Interviewer: The target is the tissue inhibitor of metalloproteinase from Chitinophaga sp. CF418.

Target sequence: MKINIKRFAFIKYTLTTLAFFLIKANAMGCDCVMYPVKHYVKQSKNIIVARVTEVVPLDSQLYTDNWRIVVEVTKVFKGNIKVKEQLIFIKNSNCGPRFTKNDEYLLFCYRKKRKYHVYDCSYSDRVSSDIIEKIEDELKDS

Starting minibinder: MMYISKKLKRKGKIYTFRIEKVGKNFFILYEVEKNGEIMRKKQFQITKEQAEELAKNFDEELFEGFIKMFQ

Co-folded model of the target and the binder:
């Protein structure tokens, strides 16, 4: 598509300004320096796969989301959580998965005051066979 | 619906820029990968209007601009 190239300098300035605005406006966004999967496997008390059954937004503000997420555990890699257990997760940061009802998630998590929390900056996200393979390899070597 | 997903390989790293709609909310997702390991992740919530503008105008040159900015 070549028509836009002649006006591209103006569009690029607009989008560059938008990018600076996004960084400034999202100062409370999520920016993670990541370590290898084995680091998070060693650190995390629980590592599970779970399907989201309920997503309840508690605050409609753009960046200060307090969400209650109910999951059903489908697999356990580490910890004392049981398959088919229903867990309540509290999301109160901008770091972590964008939870969608009926989707399955890999969760590096811990329990605090009867609620579960995802470790910030972990590999928690929609399931990925590549990441799961690395988790299984690390746990086998332990 | 408003998804873009682009990858760019530079100096042994793979950069991924995505826009994702989850319910009514839009997110930029940015990842840097080297040797099969994720090194950096950024996530920002953006407005619908911002997502539409980025999706309409996203190309390799803009992607490289984001990479430099997110150093």
């Amino acid at each position: 598509m070549k028509i836009n190239i002649k006006r591209f300098a103006f569009i690029k300035y607009t989008l560059t300004t938008l990018a600076f605005f996004l960084i400034k406006a999202n100062a409370m966004g999520c920016d993670c320096v990541m370590y290898p999967v084995k680091h998070y496997v060693k650190q995390s008390k629980n590592i599970i796969v779970a399907r989201v059954t309920e997503v309840v937004p508690l605050d409609s503000q753009l960046y200060t989301d307090n969400w209650r997420i109910v999951v059903e555990v489908t697999k356990v890699f580490k910890g004392n959580i049981k398959v088919k257990e229903q867990l309540i997760f509290i999301k109160n940061s901008n770091c972590g998965p964008r939870f969608t009802k009926n989707d399955e998630y890999l969760l590096f998590c811990y329990r605090k005051k009867r609620k579960y929390h995802v470790y910030d900056c972990s590999y928690s996200d929609r399931v990925s066979s590549d990441i799961i393979e690395k988790i299984e390899d690390e746990l086998k070597d332990s | 619906m408003m998804y873009i997903s682009k990858k760019l390989k530079r100096k042994g790293k793979i950069y991924t820029f995505r826009i994702e709609k989850v319910g009514k909310n839009f997110f930029i997702l940015y990842e840097v990968e080297k040797n099969g390991e994720i090194m950096r992740k950024k996530q920002f919530q953006i407005t619908k209007e911002q997502a539409e503008e980025l999706a309409k105008n996203f190309d390799e040159e803009l992607f490289e601009g984001f990479i430099k900015m997110f150093q």

Designer: All structures and binding changes here are computational predictions, unconfirmed by measurement.

Interviewer: What does R40Q/I46R/D59V do to the binder?

Designer: It is a much poorer predicted binder, with no reliable pose. Binder Arg40, on strand 4, had formed a salt bridge with target Asp31, which neutral glutamine cannot replace. The two loop positions had no steady contacts, but any of the three substitutions could be responsible.

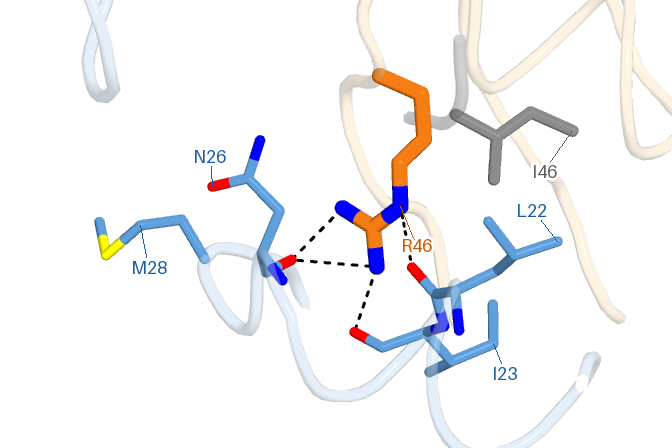
I46R near target Leu22, Ile23, Asn26 and Met28, with the old side chain gray, the new one orange and target residues blue. Dashes in these pictures mark polar contacts in a single prediction; only those that persist from model to model count as bonds in the text.

Interviewer: And E20Q/E37R/D59Q?

Designer: That is computed to be strongly unfavorable, again without a settled pose. Binder Glu20, on strand 2, paired with target Arg98 and Arg126, and Glu37 with target Lys134. Neutralizing one acid and reversing the other's charge plausibly spoils both pairings.

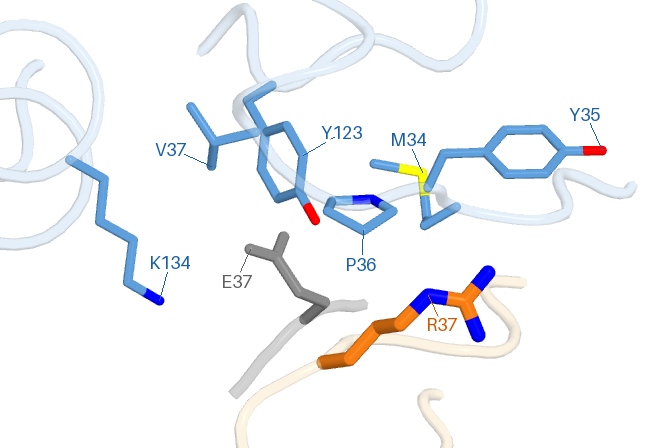
E37R beside target Pro36, Tyr123 and Lys134.

Interviewer: What about E20D/Q43M/M69F?

Designer: Another much poorer predicted binder, with no dependable placement. Aspartate keeps the charge but shortens the reach. Methionine lacks the amide of binder Gln43, which hydrogen-bonded to target Arg98 and the backbone of Asn94 and Gly96. Phenylalanine also alters helix 2 where it met target Ala19 and Phe20.

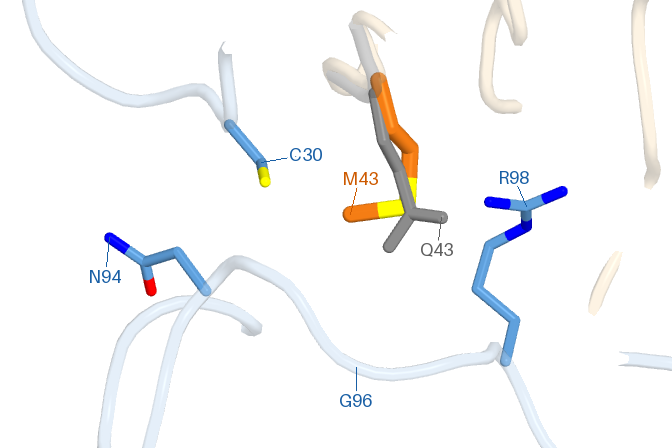
Q43M among target Cys30, Asn94, Gly96 and Arg98.

Interviewer: How does G23Y/F66I/Q71E fare?

Designer: It is computed to be favorable and becomes the baseline. None of these positions had steady contacts before. Now binder Tyr23 reaches from a loop to rest against target Thr100 and hydrogen-bond to the Lys101 backbone, while Ile66 on helix 2 meets target Leu22. Glu71 makes no lasting contact. Either new interaction may help.

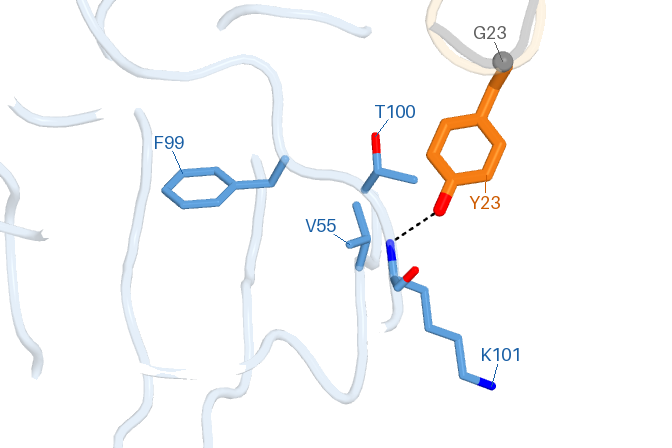
G23Y near target Val55, Phe99, Thr100 and Lys101.

Interviewer: What happens with K42R/F44L on strand 4?

Designer: The variant is a poorer predicted binder, so the baseline stays. Binder Arg42 keeps the salt bridge to target Asp31 but loses lysine's hydrogen bond to Asn26. Phe44 lay against target Leu22, Ala25 and Asn26, whereas the smaller leucine meets Phe21. The pose shifts, and binder Gln43 loses its bond to target Gly96.

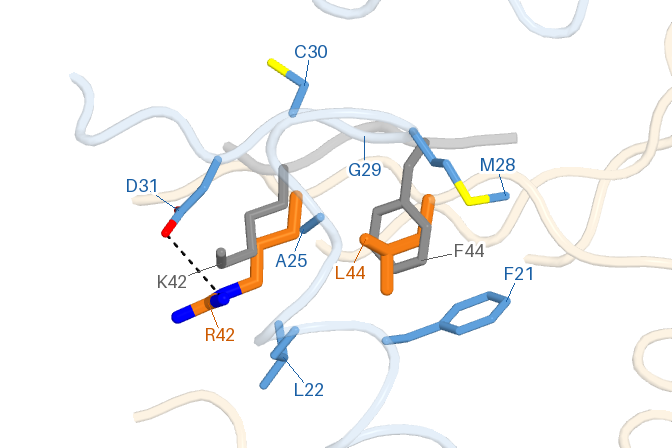
K42R/F44L with target Phe21, Leu22, Ala25 and Asp31.

Interviewer: And E20Y/N25L/R40D?

Designer: Those are computed to be very unfavorable together, leaving no trustworthy pose. Tyrosine cannot form Glu20's salt bridges, and binder Asp40 would face the like charge of target Asp31. Binder Asn25 had only grazed target Tyr63 and Trp67, and its replacement cannot be judged here.

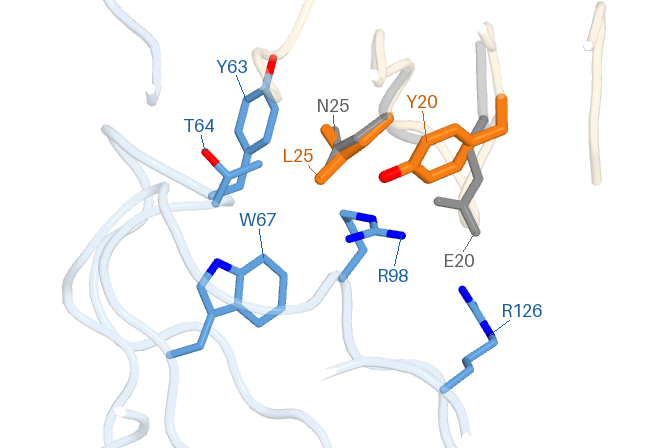
E20Y/N25L laid onto the baseline pose, near target Tyr63, Trp67, Arg98 and Arg126.

Interviewer: Suppose the substitutions are M39F/K42R/F44L?

Designer: This is a poorer predicted binder than the baseline. Binder position 39 still pairs with target Met34 through the backbone, and Arg42 retains lysine's contacts. Leu44, though, only brushes the patch that phenylalanine covered, and binder Tyr23 loses target Thr100 and Lys101. Leucine may be too small, although it has come with K42R both times.

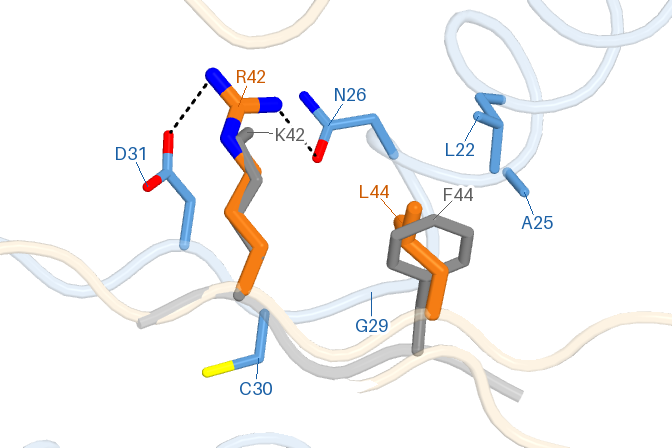
K42R/F44L with target Leu22, Ala25, Asn26 and Asp31.

Interviewer: What does Q43W/G65M give?

Designer: Predicted binding is about unchanged, and the baseline stands. Binder Trp43 keeps the bonds to target Cys30 and Gly96 and lies against Cys95 and Pro97, while Met65 reaches target Leu15. The new packing may offset the losses: binder position 43 leaves target Asn94 and Arg98, Glu20 leaves Arg98, and Tyr23 leaves Thr100 and Lys101.

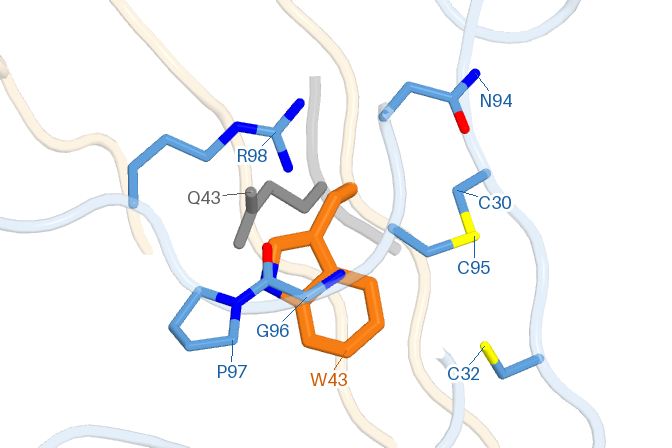
Q43W among target Cys30, Cys95, Gly96, Pro97 and Arg98.

Interviewer: How about Y23V/M39L/Q43S?

Designer: It is a far poorer predicted binder. Binder Val23 loses tyrosine's contacts, and Ser43 retains only the backbone bond to target Cys30. Both side chains are probably too short. Binder Glu20 and Leu29 also part from target Arg98, while Leu39 preserves its backbone pairing.

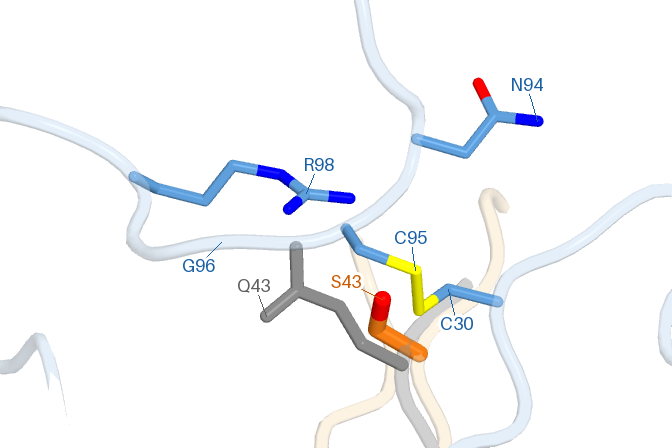
Q43S near target Cys30, Asn94, Gly96 and Arg98.

Interviewer: And E20Y/F44W?

Designer: The pair is computed to be highly unfavorable, with no convincing pose. It removes binder Glu20's charge pairing and puts a bulkier ring where Phe44 met target Leu22, Ala25 and Asn26. Every Glu20 substitution so far has accompanied a lost pose, so tryptophan need not be the cause.

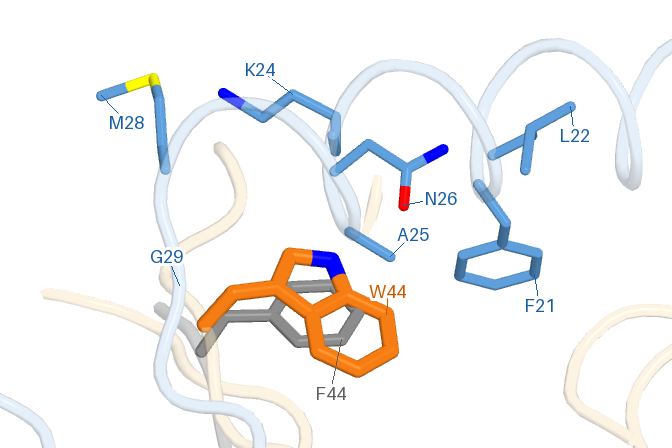
F44W near target Leu22, Ala25 and Asn26.

Interviewer: What comes of N25L/M39L?

Designer: This is a better predicted binder and the new baseline. On strand 3, binder Leu25 settles against target Gln61, Tyr63 and Trp67, whose rings suit a nonpolar neighbor. Binder Tyr23 gains target Leu58, Phe27 gains Tyr63, and Gln45 bonds to the Gln61 backbone. Leu39 keeps the same backbone pairing, so Leu25 is the likelier contributor, though neither is isolated.

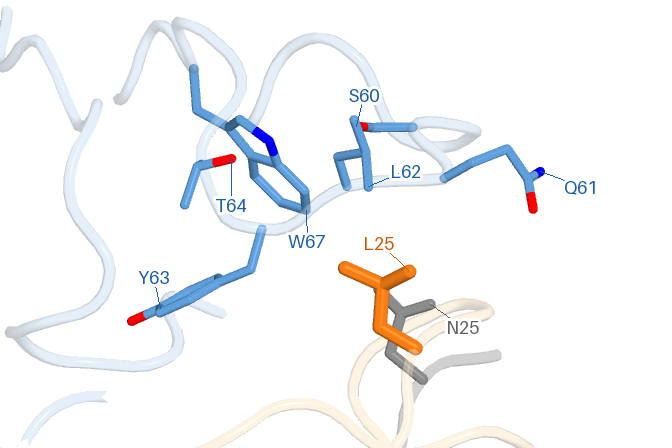
N25L beside target Gln61, Tyr63 and Trp67.

Interviewer: What about Q45R/Q50I/F63I?

Designer: That set is computed to be unfavorable. Binder Arg45 gains a salt bridge to target Asp65 and keeps the bond to the Tyr63 backbone, but drops the one to Gln61. The packing just gained by binder Tyr23, Leu25 and Phe27 partly comes away, perhaps outweighing the charge pair. Binder Ile50 still meets target Phe21, and Ile63 has no steady contact.

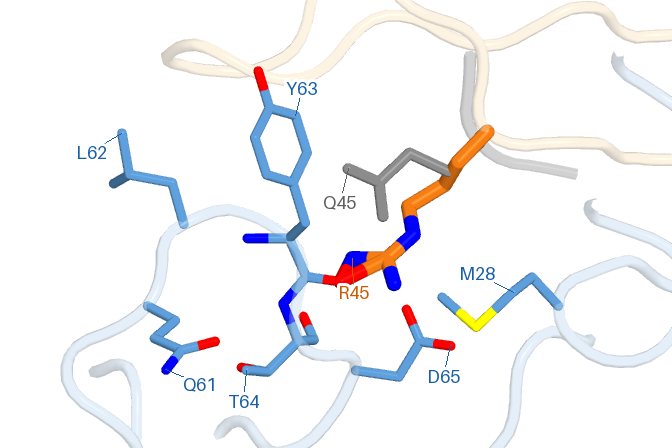
Q45R near target Gln61, Tyr63 and Asp65.

Interviewer: And L29I/K41S/L54F?

Designer: It makes a much poorer predicted binder. Binder Ile29 still touches target Arg98, Ser41 keeps Cys32 and Met34, and Phe54 on helix 1 adds Leu22 to Leu18. Those contacts don't explain the drop. A possible cause lies elsewhere, as binder Tyr23 loses target Leu58, Thr100 and Lys101.

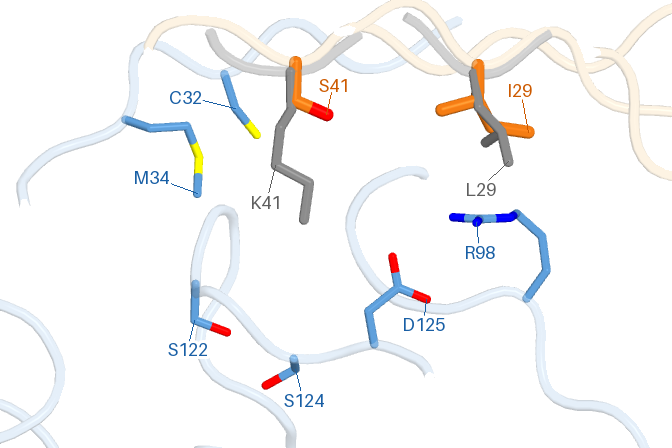
L29I/K41S with target Cys32, Met34 and Arg98.

Interviewer: How does R18Q/I38S/F44Y compare?

Designer: It is computed to be favorable, and all three carry forward. Binder Gln18 removes a positive charge near target Arg98, probably easing repulsion. Ser38 keeps isoleucine's contacts with target Met34 and Tyr123. Tyr44 remains aromatic but moves from target Ala25 and Asn26 to Leu22 and Gly29. Binder Asn57 also gains target Arg7 and Phe10, though some contacts go, including binder Lys42's bond to target Asn26. No substitution can take sole credit.

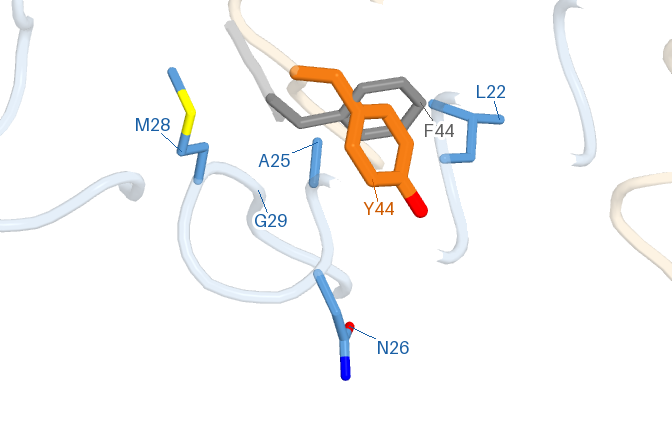
F44Y among target Leu22, Ala25, Asn26 and Gly29.

Interviewer: What does S38I/Q45R do?

Designer: The result is a poorer predicted binder. Restoring binder Ile38 leaves its partners unchanged. Arg45 again pairs with target Asp65, but gives up both of glutamine's backbone bonds, while binder Leu25 loses target Trp67 and Phe27 loses Tyr63. Both Q45R variants loosen this aromatic patch, suggesting arginine fits it badly.

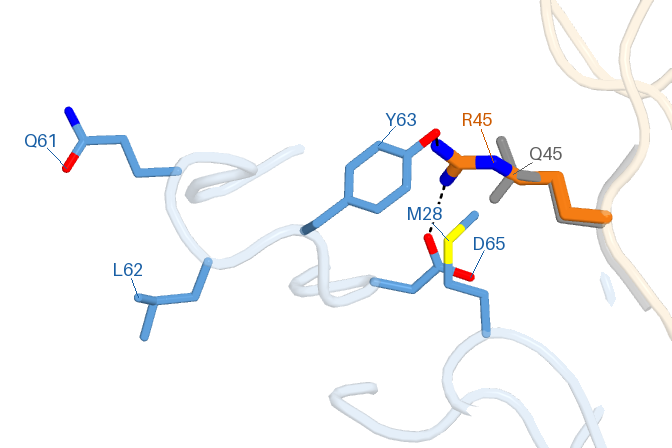
Q45R near target Met28, Gln61, Tyr63 and Asp65.

Interviewer: And K24R/K41I/I46L?

Designer: These are computed to be unfavorable, which their own contacts don't explain. Binder Arg24 has no steady partner, Ile41 keeps target Cys32 and Met34, and Leu46 keeps Phe21. Losses elsewhere may matter: binder Phe27 leaves target Tyr63, Gly36 leaves Lys134, and Gln43 leaves Gly96.

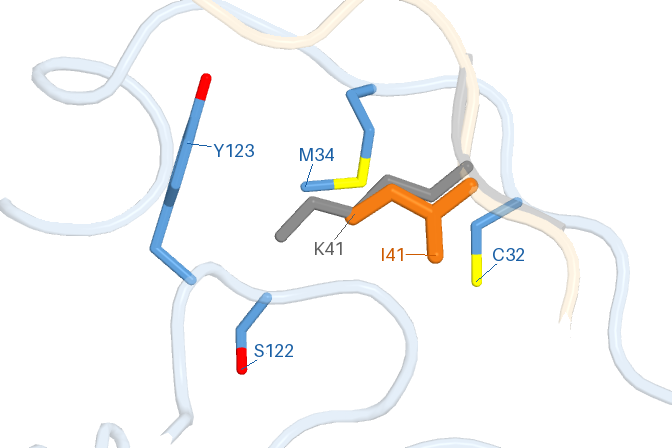
K41I beside target Cys32, Met34 and Tyr123.

Interviewer: What about E20Q/V22A/S38E?

Designer: It is a far poorer predicted binder, with no reliable pose. Binder Glu20's charge disappears again, and alanine trims Val22, which lay against target Arg98 and Thr100. Glu38 puts a charge where serine met target Met34 and Tyr123. The effects cannot be separated.

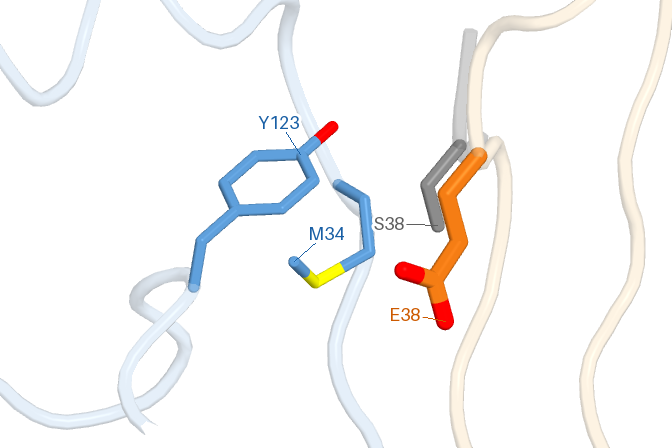
S38E beside target Met34 and Tyr123.

Interviewer: Which design comes out best overall?

Designer: The one combining G23Y/F66I/Q71E, N25L/M39L and R18Q/I38S/F44Y. It is a far better predicted binder than the start, with a confidently modelled interface.

Its sequence: MMYISKKLKRKGKIYTFQIEKVYKLFFILYEVEKNGESLRKKQYQITKEQAEELAKNFDEELFEGIIKMFE

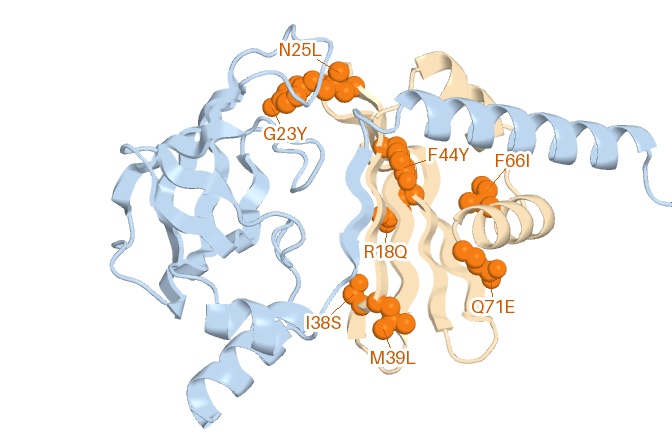
The final complex, with the target pale blue, the binder pale orange and side chains that differ from the start as orange spheres.

Interviewer: What does this target want from a binder?

Designer: The predictions favor a strand whose backbone, at binder positions 39, 41 and 43, pairs with target Met34, Cys32 and Cys30. Around it they favor complementary charges: binder Glu20 facing target Arg98 and Arg126, and Arg40 and Lys42 facing Asp31. Glutamine suits binder positions 43 and 45, where it bonds to target loop backbones, though tryptophan appears tolerated at 43.

For packing, they favor binder Tyr23 against target Leu58 and Thr100, Leu25 against Tyr63 and Trp67, and phenylalanine or tyrosine at 44 near target Leu22. Nonpolar residues on binder helix 2 cover target Leu15, Leu18 and Leu22.

They argue against replacing binder Glu20, Arg40 or Lys41, shortening positions 23, 43 or 44, using arginine at 45, and perhaps keeping a positive charge at 18. Since the substitutions came in groups, each of these preferences is an inference.